The target was a cyclophilin TM1367-like domain-containing protein from a Thermoproteota archaeon.

Target sequence: MWGLVESVESYLVEVVMPSGKADIEIKRHLSPLTAERLYRNLPKRALVVRDGPKVYLFVEMTSKLEKGRRELRRGEVAFVPSKEALLIALKRMRLPSPVLLLGRVVSGLEVFESAATGQTAHVRRKDEP

Starting nanobody, numbered sequentially rather than by an antibody scheme: QVQLVESGGGLVQAGGSLRLSCAASGSTIDGYLIGWYRQAPGKQREVVATSEDGGSLNYADSVKGRFTISRDNDKNTVDLQMNNLKPEDTADYYCRAIDLSGSDDLPMYWGQGTQVTVSS

Modelled complex:
């Protein structure tokens, strides 16, 4: 009895920033427990922290152990358990600790390029047709 | 390493004022992003105001013009002056610190909270 309700491969998530909107596609198979928990806890108001090519959205969510990775490509989105935050990678990077890959930005990556510490991001489910 | 203690909460009539204080110990707050958060019963925790060291102050729309955040690095405190309080401001208020001066880890810390009740 797996994914019975709306057996979907991915979720669409919208992030509203002061500069505009971006869409993130979360692929459930990458980190299933974390993806489900994130989606069920939306909407969220998240503090934005910019650290060079890293944009953190502090969603204030706990996660369970899942297999992580230490490399992200430009536009990929991961969950950072120790910070309870989403991380958007603005360029290819290696990380000091494993992160839980969720998916990637599919539109509006430039919105994160202008992200500044102290902003608030609204993270919400995107309506589907 | 950083410990945060909130104080100043209590019961106040609508239209009244309170001043919350967040006192840090174990390390200075130099280089920290300090924020006040609140959580009403049955609701998600939300950011109310933030103070970046040497930088911007930011406020949630629901509190702009009524709340003022102020930082004092010498006293190692960040205060939240709350004026013209409304019943919807009733919540547990938490102080949070994020170390922006450090490495990739961005260490973060929470206080235990102080309760504010605004009666109508």
């Amino acid at each position: 009895m797996w994914g019975l309700v709306e057996s979907v491969e991915s979720y669409l998530v919208e992030v509203v920033m002061p500069s505009g909107k971006a869409d993130i596609e979360i692929k459930r198979h990458l980190s299933p427990l974390t993806a489900e928990r994130l989606y069920r806890n939306l909407p969220k108001r998240a503090l934005v922290v910019r650290d060079g090519p890293k944009v953190y959205l502090f969603v204030e969510m706990t996660s369970k152990l899942e297999k992580g990775r230490r490399e992200l490509r430009r536009g990929e989105v991961a969950f950072v358990p120790s910070k309870e935050a989403l991380l958007i990678a603005l360029k290819r990077m290696r990380l000091p600790s494993p992160v839980l890959l969720l998916g990637r930005v599919v539109s509006g990556l430039e919105v994160f390029e202008s992200a500044a510490t102290g902003q608030t991001a609204h993270v919400r489910r995107k309506d589907e047709p | 390493q950083v410990q945060l203690v909130e104080s100043g909460g209590g019961l106040v009539q609508a239209g009244g004022s309170l001043r919350l204080s967040c006192a840090a110990s174990g390390s200075t707050i130099d280089g920290y992003l300090i924020g006040w958060y609140r959580q009403a019963p049955g609701k998600q925790r939300e950011v109310v105001a933030t103070s970046e060291d040497g930088g911007s102050l930011n406020y949630a729309d629901s509190v702009k013009g009524r709340f003022t955040i102020s930082r004092d690095n010498d006293k190692n405190t960040v205060d939240l002056q709350m004026n013209n309080l409304k019943p919807e401001d009733t919540a547990d208020y938490y102080c949070r610190a994020i170390d922006l001066s450090g490495s990739d880890d961005l260490p973060m810390y929470w206080g235990q909270g102080t309760q504010v009740t605004v009666s109508s």

Nothing was measured experimentally; all structures and effects on binding were model predictions.

## Step 1: D104G, D105S

With D104G and D105S in CDR3, predicted binding matched the baseline, initially the starting nanobody. D104 had formed a salt bridge with target K54 and packed against target P96, but lay near the like-charged target D51. Glycine gave up attraction and repulsion alike, which may have cancelled out. S105 kept the backbone hydrogen bond to target K83. Neither edit was retained.

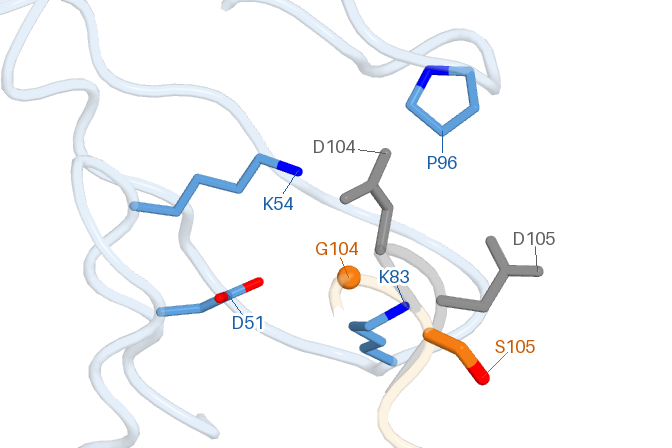
D104G and D105S near target D51, K54, K83 and P96, with old side chains gray, new ones orange and target residues blue. Throughout, dashed lines are the polar contacts of just the one model drawn; the discussion ignores those that don't recur across predictions.

## Step 2: L33M, L100I, L106N

Introducing L33M in CDR1 with L100I and L106N in CDR3 lowered predicted affinity, and the edits were dropped. L33 had rested on target L47 and L106 on target Y56 and K83, while L100 grazed target V49 and T117. The variant could not be placed reliably, so lost hydrophobic packing was only a possible cause.

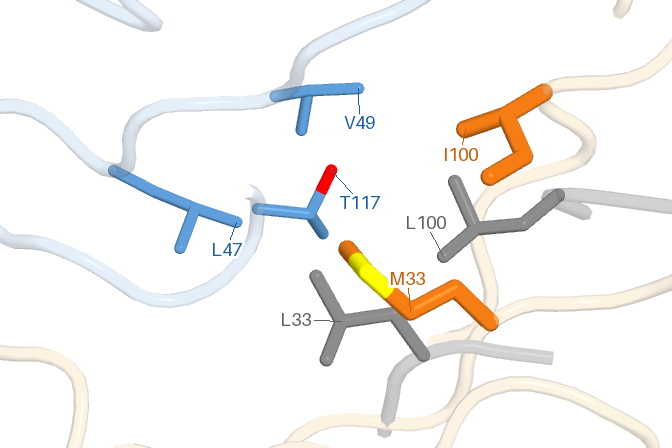
L33M and L100I beside target L47, V49 and T117.

## Step 3: G55D, M108Q

Following G55D in CDR2 and M108Q in CDR3, the target was predicted to be bound far more weakly than by the baseline. G55 had made no lasting contact, whereas M108 had lain against target F58 and K83. No dependable binding mode emerged to explain the loss, and both edits were discarded.

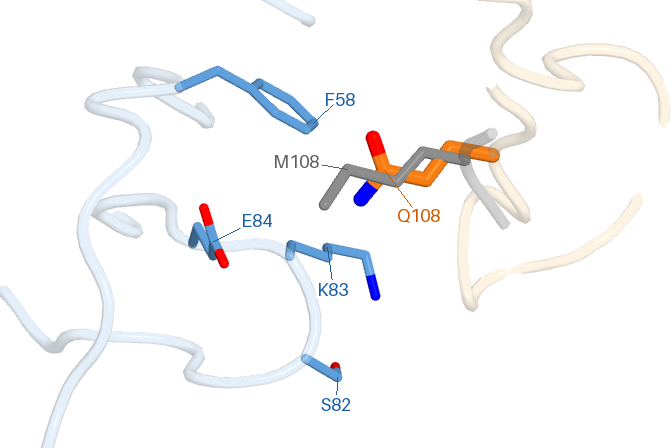
M108Q beside target F58, S82, K83 and E84.

## Step 4: D104I, L106F

Under the D104I/L106F variant, predicted interaction with the target was essentially unaffected. I104 lost the aspartate's contacts and formed no stable replacements. F106 still met target Y56 and K83, and its ring also reached V49 and D51. The broader contact brought no net gain, and the baseline stood.

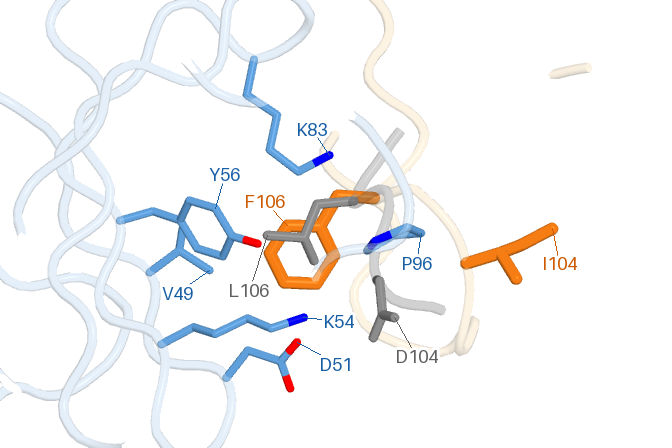
L106F and D104I among target V49, D51, K54, Y56, K83 and P96.

## Step 5: D99L, D104W

Introducing D99L and D104W into CDR3 greatly raised predicted affinity, making this the new baseline. Position 99 stayed out of contact. W104 traded the salt bridge for packing against target K54, V80, L87, L95, P96 and V99, a hydrogen bond to S97 and a backbone hydrogen bond to K83. Binder D105 lost its own bond to target K83, while binder L33 and E52 gained contact with target T117.

Burying a large indole in a mostly nonpolar pocket probably drove the gain, although D104W was not tested alone.

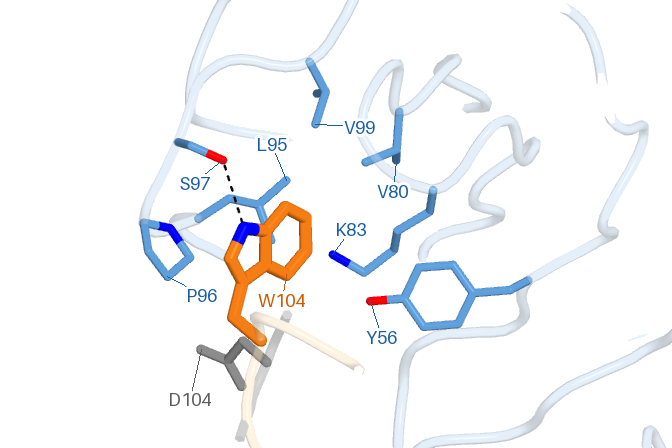
D104W among target Y56, V80, K83, L95, P96, S97 and V99.

## Step 6: G102E, M108D

Following G102E and M108D in CDR3, predicted binding fell far below the baseline, and neither was kept. E102 lost the glycine's slight contact with target D51. D108 only brushed target F58, where methionine had packed against both F58 and K83. Added negative charge near an acid and an aromatic ring may have been costly.

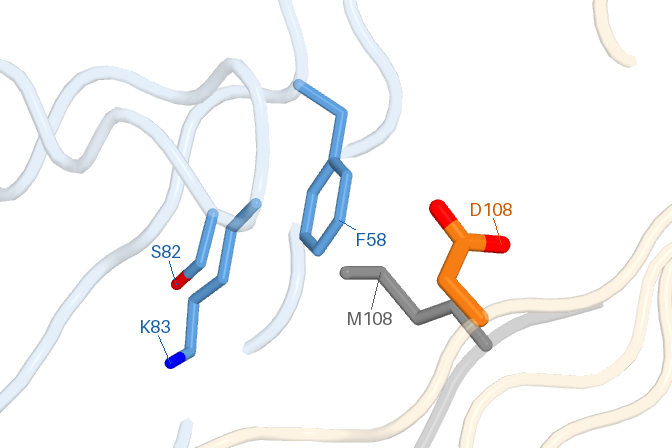
M108D near target F58, S82 and K83.

## Step 7: E52K, G55D

With E52K and G55D in CDR2, interaction with the target was predicted to be favored, and the pair entered the baseline. K52 lay against target T117 as the glutamate had, and D55 made no persistent contact. Nearby, binder L33 reached target G118, while binder T50 packed against target L47 and hydrogen-bonded to the G118 backbone. The benefit therefore seemed indirect, perhaps from better seating of the loop. G55D had also appeared in step 3, so it was not harmful in every setting.

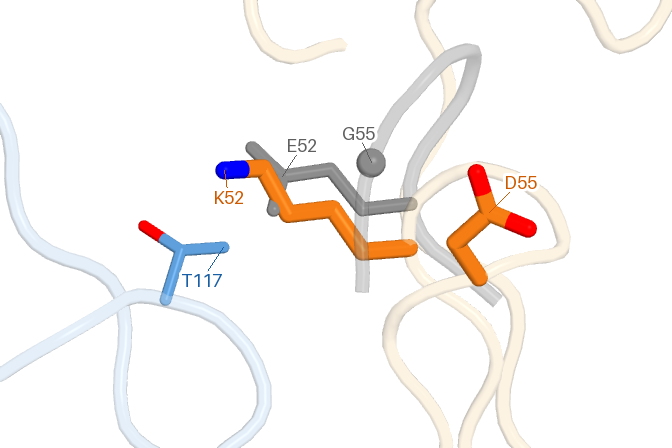
E52K and G55D with target T117.

## Step 8: N58T, L100S

Introducing N58T in CDR2 and L100S in CDR3 left predicted affinity about level. T58 settled against target Q119, which asparagine had only skimmed. S100 exchanged packing on target T117 for a hydrogen bond to the target R50 backbone. Other contacts formed, but binder K52 also left target T117. These changes apparently balanced, and the baseline was unchanged.

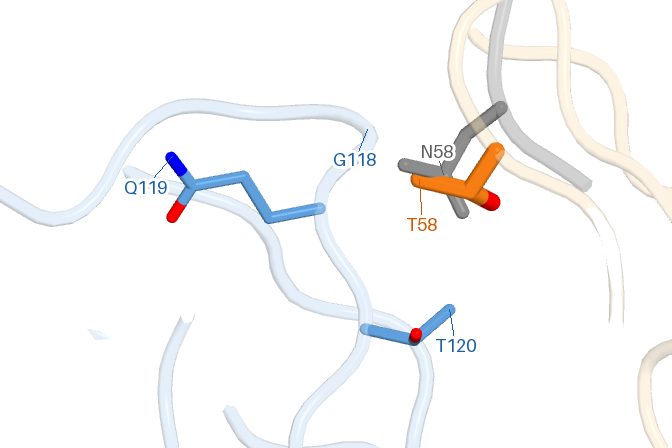
N58T beside target G118, Q119 and T120.

## Step 9: I98Y, G102N

Following I98Y and G102N in CDR3, the target was predicted to be bound much more poorly, and both were set aside. I98 had packed against target F58, and G102 had lightly touched target D51. Tyrosine may have been too bulky, or the loop may have needed glycine's flexibility; the modelled complex was too uncertain to tell.

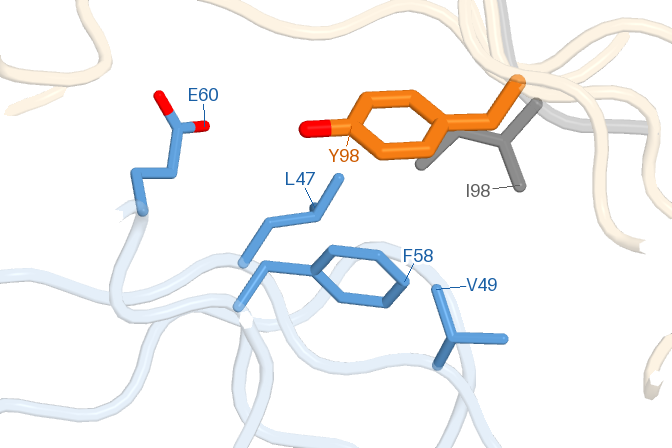
I98Y near target L47, V49, F58 and E60.

## Step 10: W104D, M108S

Under the W104D/M108S variant, predicted interaction was strongly disfavored, and the baseline stood. D104 regained the salt bridge to target K54 and hydrogen-bonded to Y56 and S82, but abandoned most of the nonpolar pocket. S108 swapped methionine's packing for a backbone hydrogen bond with target S82. Contacts with target T117 and G118 were also lost. The new polar bonds apparently could not replace the buried indole.

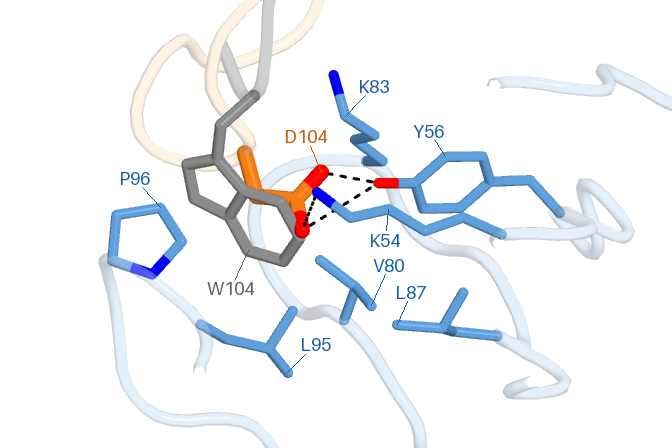
W104D among target K54, Y56, V80, K83, L87, L95 and P96.

## Step 11: D30G, G54S, S56T

Introducing D30G in CDR1 with G54S and S56T in CDR2 kept predicted affinity roughly constant. None of these positions engaged the target consistently before or after, which fitted the neutral result. The edits were not carried forward.

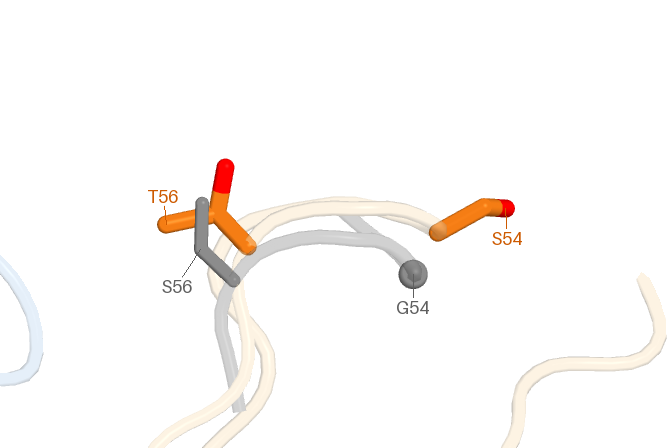
S56T and G54S, with no target residue close enough to be drawn.

## Step 12: L33S, L100I, L106W

Following L33S, L100I and L106W, predicted binding was far weaker than for the baseline, so none was retained. L33 had spanned target L47, T117 and G118, but serine only grazed L47, and binder T50 lost its packing there too. I100 moved from target T117 to V49, and W106 added target V49 and F58 to the leucine's contacts. Reduced cover over target L47 was a plausible cause, though crowding by W106 could not be excluded.

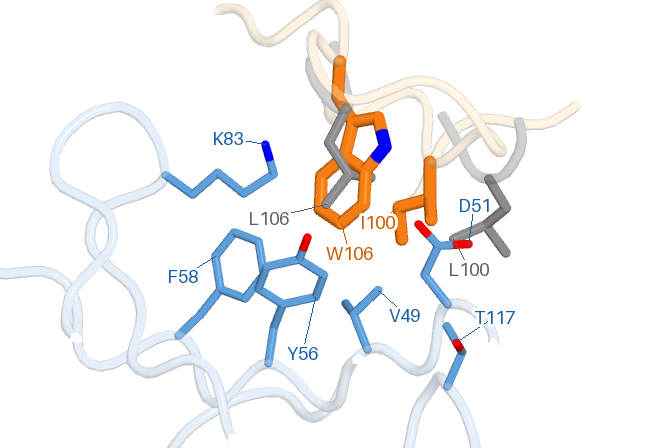
L106W and L100I among target V49, D51, Y56, F58, K83 and T117.

## Step 13: R96Y, S103H

With R96Y and S103H in CDR3, predicted interaction was strongly disfavored, and the edits were dropped. R96 had packed against target F58 and formed a salt bridge with target E60; Y96 lay on target L47 instead. H103 lost the serine's faint contact with target D51. The nanobody shifted, pairing its framework R45 with target E60 and pulling its L33 off target L47 and G118. This suggested that R96 helped set the binding orientation.

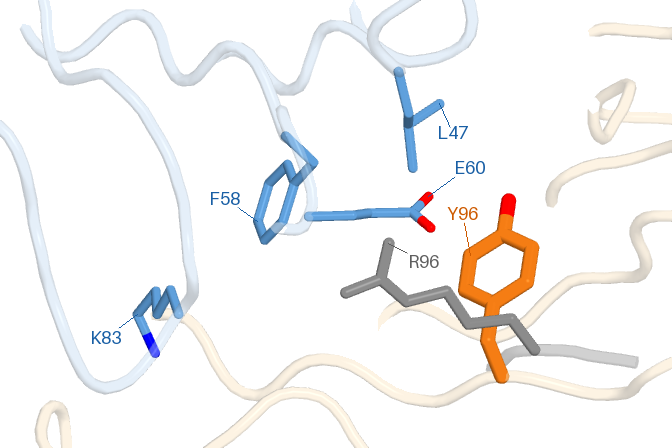
R96Y near target L47, F58, E60 and K83.

## Step 14: W104L, L106F

Introducing W104L and L106F sharply lowered predicted affinity, and neither was kept. L104 withdrew from the pocket, making only glancing contact with target D51, K54 and K83. F106 extended the leucine's packing to target V49 and F58. Because L106F had been tolerated in step 4, the missing tryptophan was the likelier cause. Hydrophobicity alone seemed insufficient at 104.

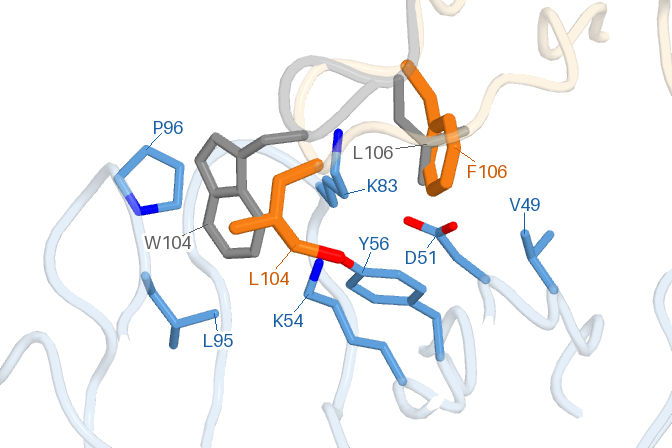
W104L and L106F among target V49, D51, K54, Y56, K83, L95 and P96.

## Step 15: L33A, N58D, R96E

Following L33A, N58D and R96E, the target was predicted to be bound far less well, and the baseline stood. The variant had no reliable placement. Alanine removed most of the side chain covering target L47, and glutamate put a like charge where arginine had paired with target E60. Either could have been responsible, whereas N58 had only skirted target G118, Q119 and T120.

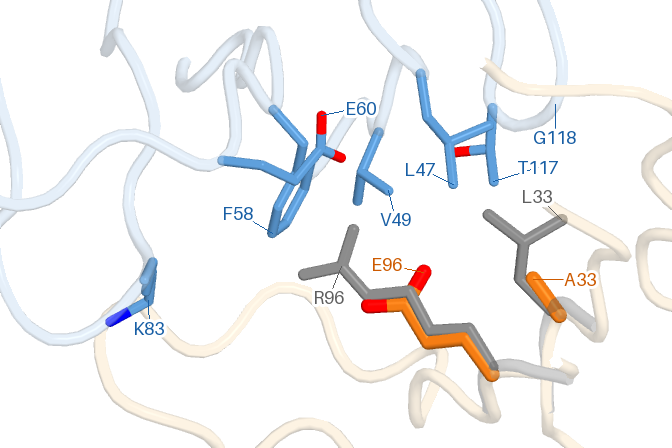
L33A and R96E, laid onto the earlier design's pose, near target L47, V49, F58, E60, K83, T117 and G118.

## Step 16: S103D, W104D

Under the S103D/W104D variant, predicted interaction was heavily disfavored, and both edits were discarded. Neither aspartate held a stable contact, so the pocket was vacated and the serine's light touch on target D51 disappeared. Binder D105 recovered its bond to target K83, but binder L33 and T50 lost target G118. Repulsion from target D51 may have compounded the loss of tryptophan.

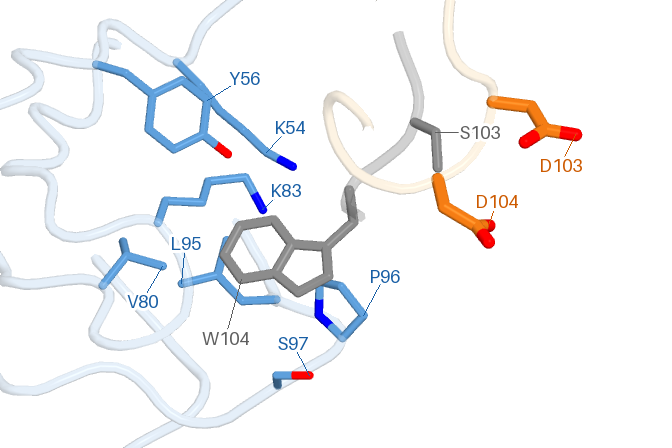
W104D and S103D near target K54, Y56, V80, K83, L95, P96 and S97.

## Step 17: G102N, W104Y

Introducing G102N and W104Y greatly reduced predicted affinity, and the pair was not retained. N102 lost the marginal contact with target D51. Y104, though aromatic, only brushed target D51, K54 and Y56 instead of filling the pocket. Binder D105 gained a salt bridge to target K83, but hydrogen bonds to target E60 and G118 disappeared. The indole's size and shape appeared to matter, although G102N may have contributed.

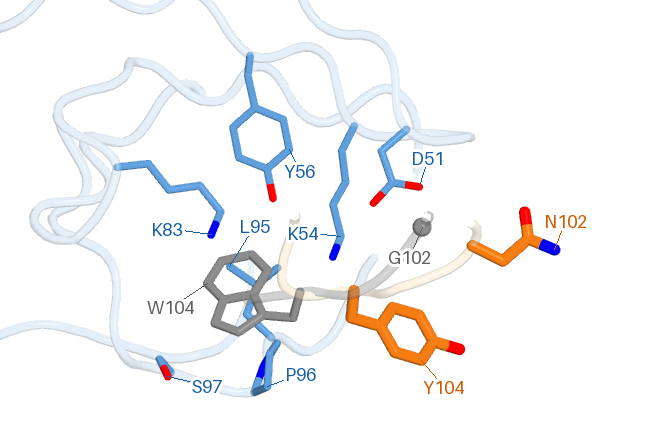
W104Y and G102N near target D51, K54, Y56, K83, L95, P96 and S97.

## Step 18: D30G, S101T, M108S

Following D30G, S101T and M108S, the target was predicted to be bound better than by the baseline, and all were retained. Positions 30 and 101 remained out of contact. S108 gave up methionine's packing on target F58 and K83, while binder L100 gained target V49. These contacts did not readily explain the improvement. Methionine was evidently dispensable here, which pointed to W104D as the main liability in step 10.

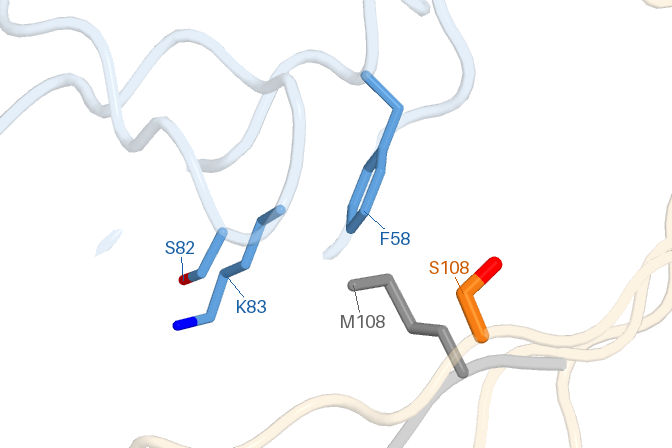
M108S near target F58, S82 and K83.

## Final design

The step 18 variant was best overall, with a confidently modelled interface and far stronger predicted binding than the start. It carried D30G, E52K, G55D, D99L, S101T, D104W and M108S.

Final sequence: QVQLVESGGGLVQAGGSLRLSCAASGSTIGGYLIGWYRQAPGKQREVVATSKDGDSLNYADSVKGRFTISRDNDKNTVDLQMNNLKPEDTADYYCRAILLTGSWDLPSYWGQGTQVTVSS

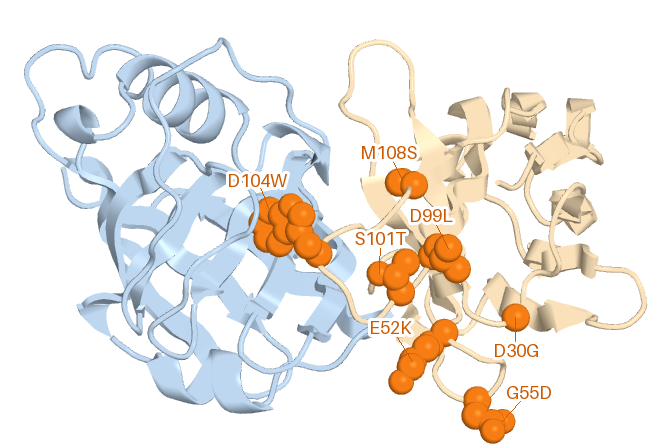
The final complex, with the target pale blue, the binder pale orange and side chains that differ from the start as orange spheres.

## What the predictions favored

The predictions most clearly favored tryptophan at binder position 104, filling the pocket of target V80, L87, L95, P96 and V99 and hydrogen-bonding to S97. They also favored keeping binder R96 and Y37 paired with target E60. Medium-sized aliphatic residues supplied much of the remaining packing: binder L33 on target L47, I98 on target F58, L100 on target V49 and T117, and L106 on target Y56 and K83, where phenylalanine was also tolerated. In CDR2, binder T50 and N58 provided hydrogen bonds to target G118 and T120.

The predictions disfavored variants that replaced W104 or R96, shrank L33, enlarged I98 or G102, or added acidic residues at 102, 103 or 108. Position 108 accepted a small, neutral serine. Because edits always came in groups, each single-position preference remained an inference.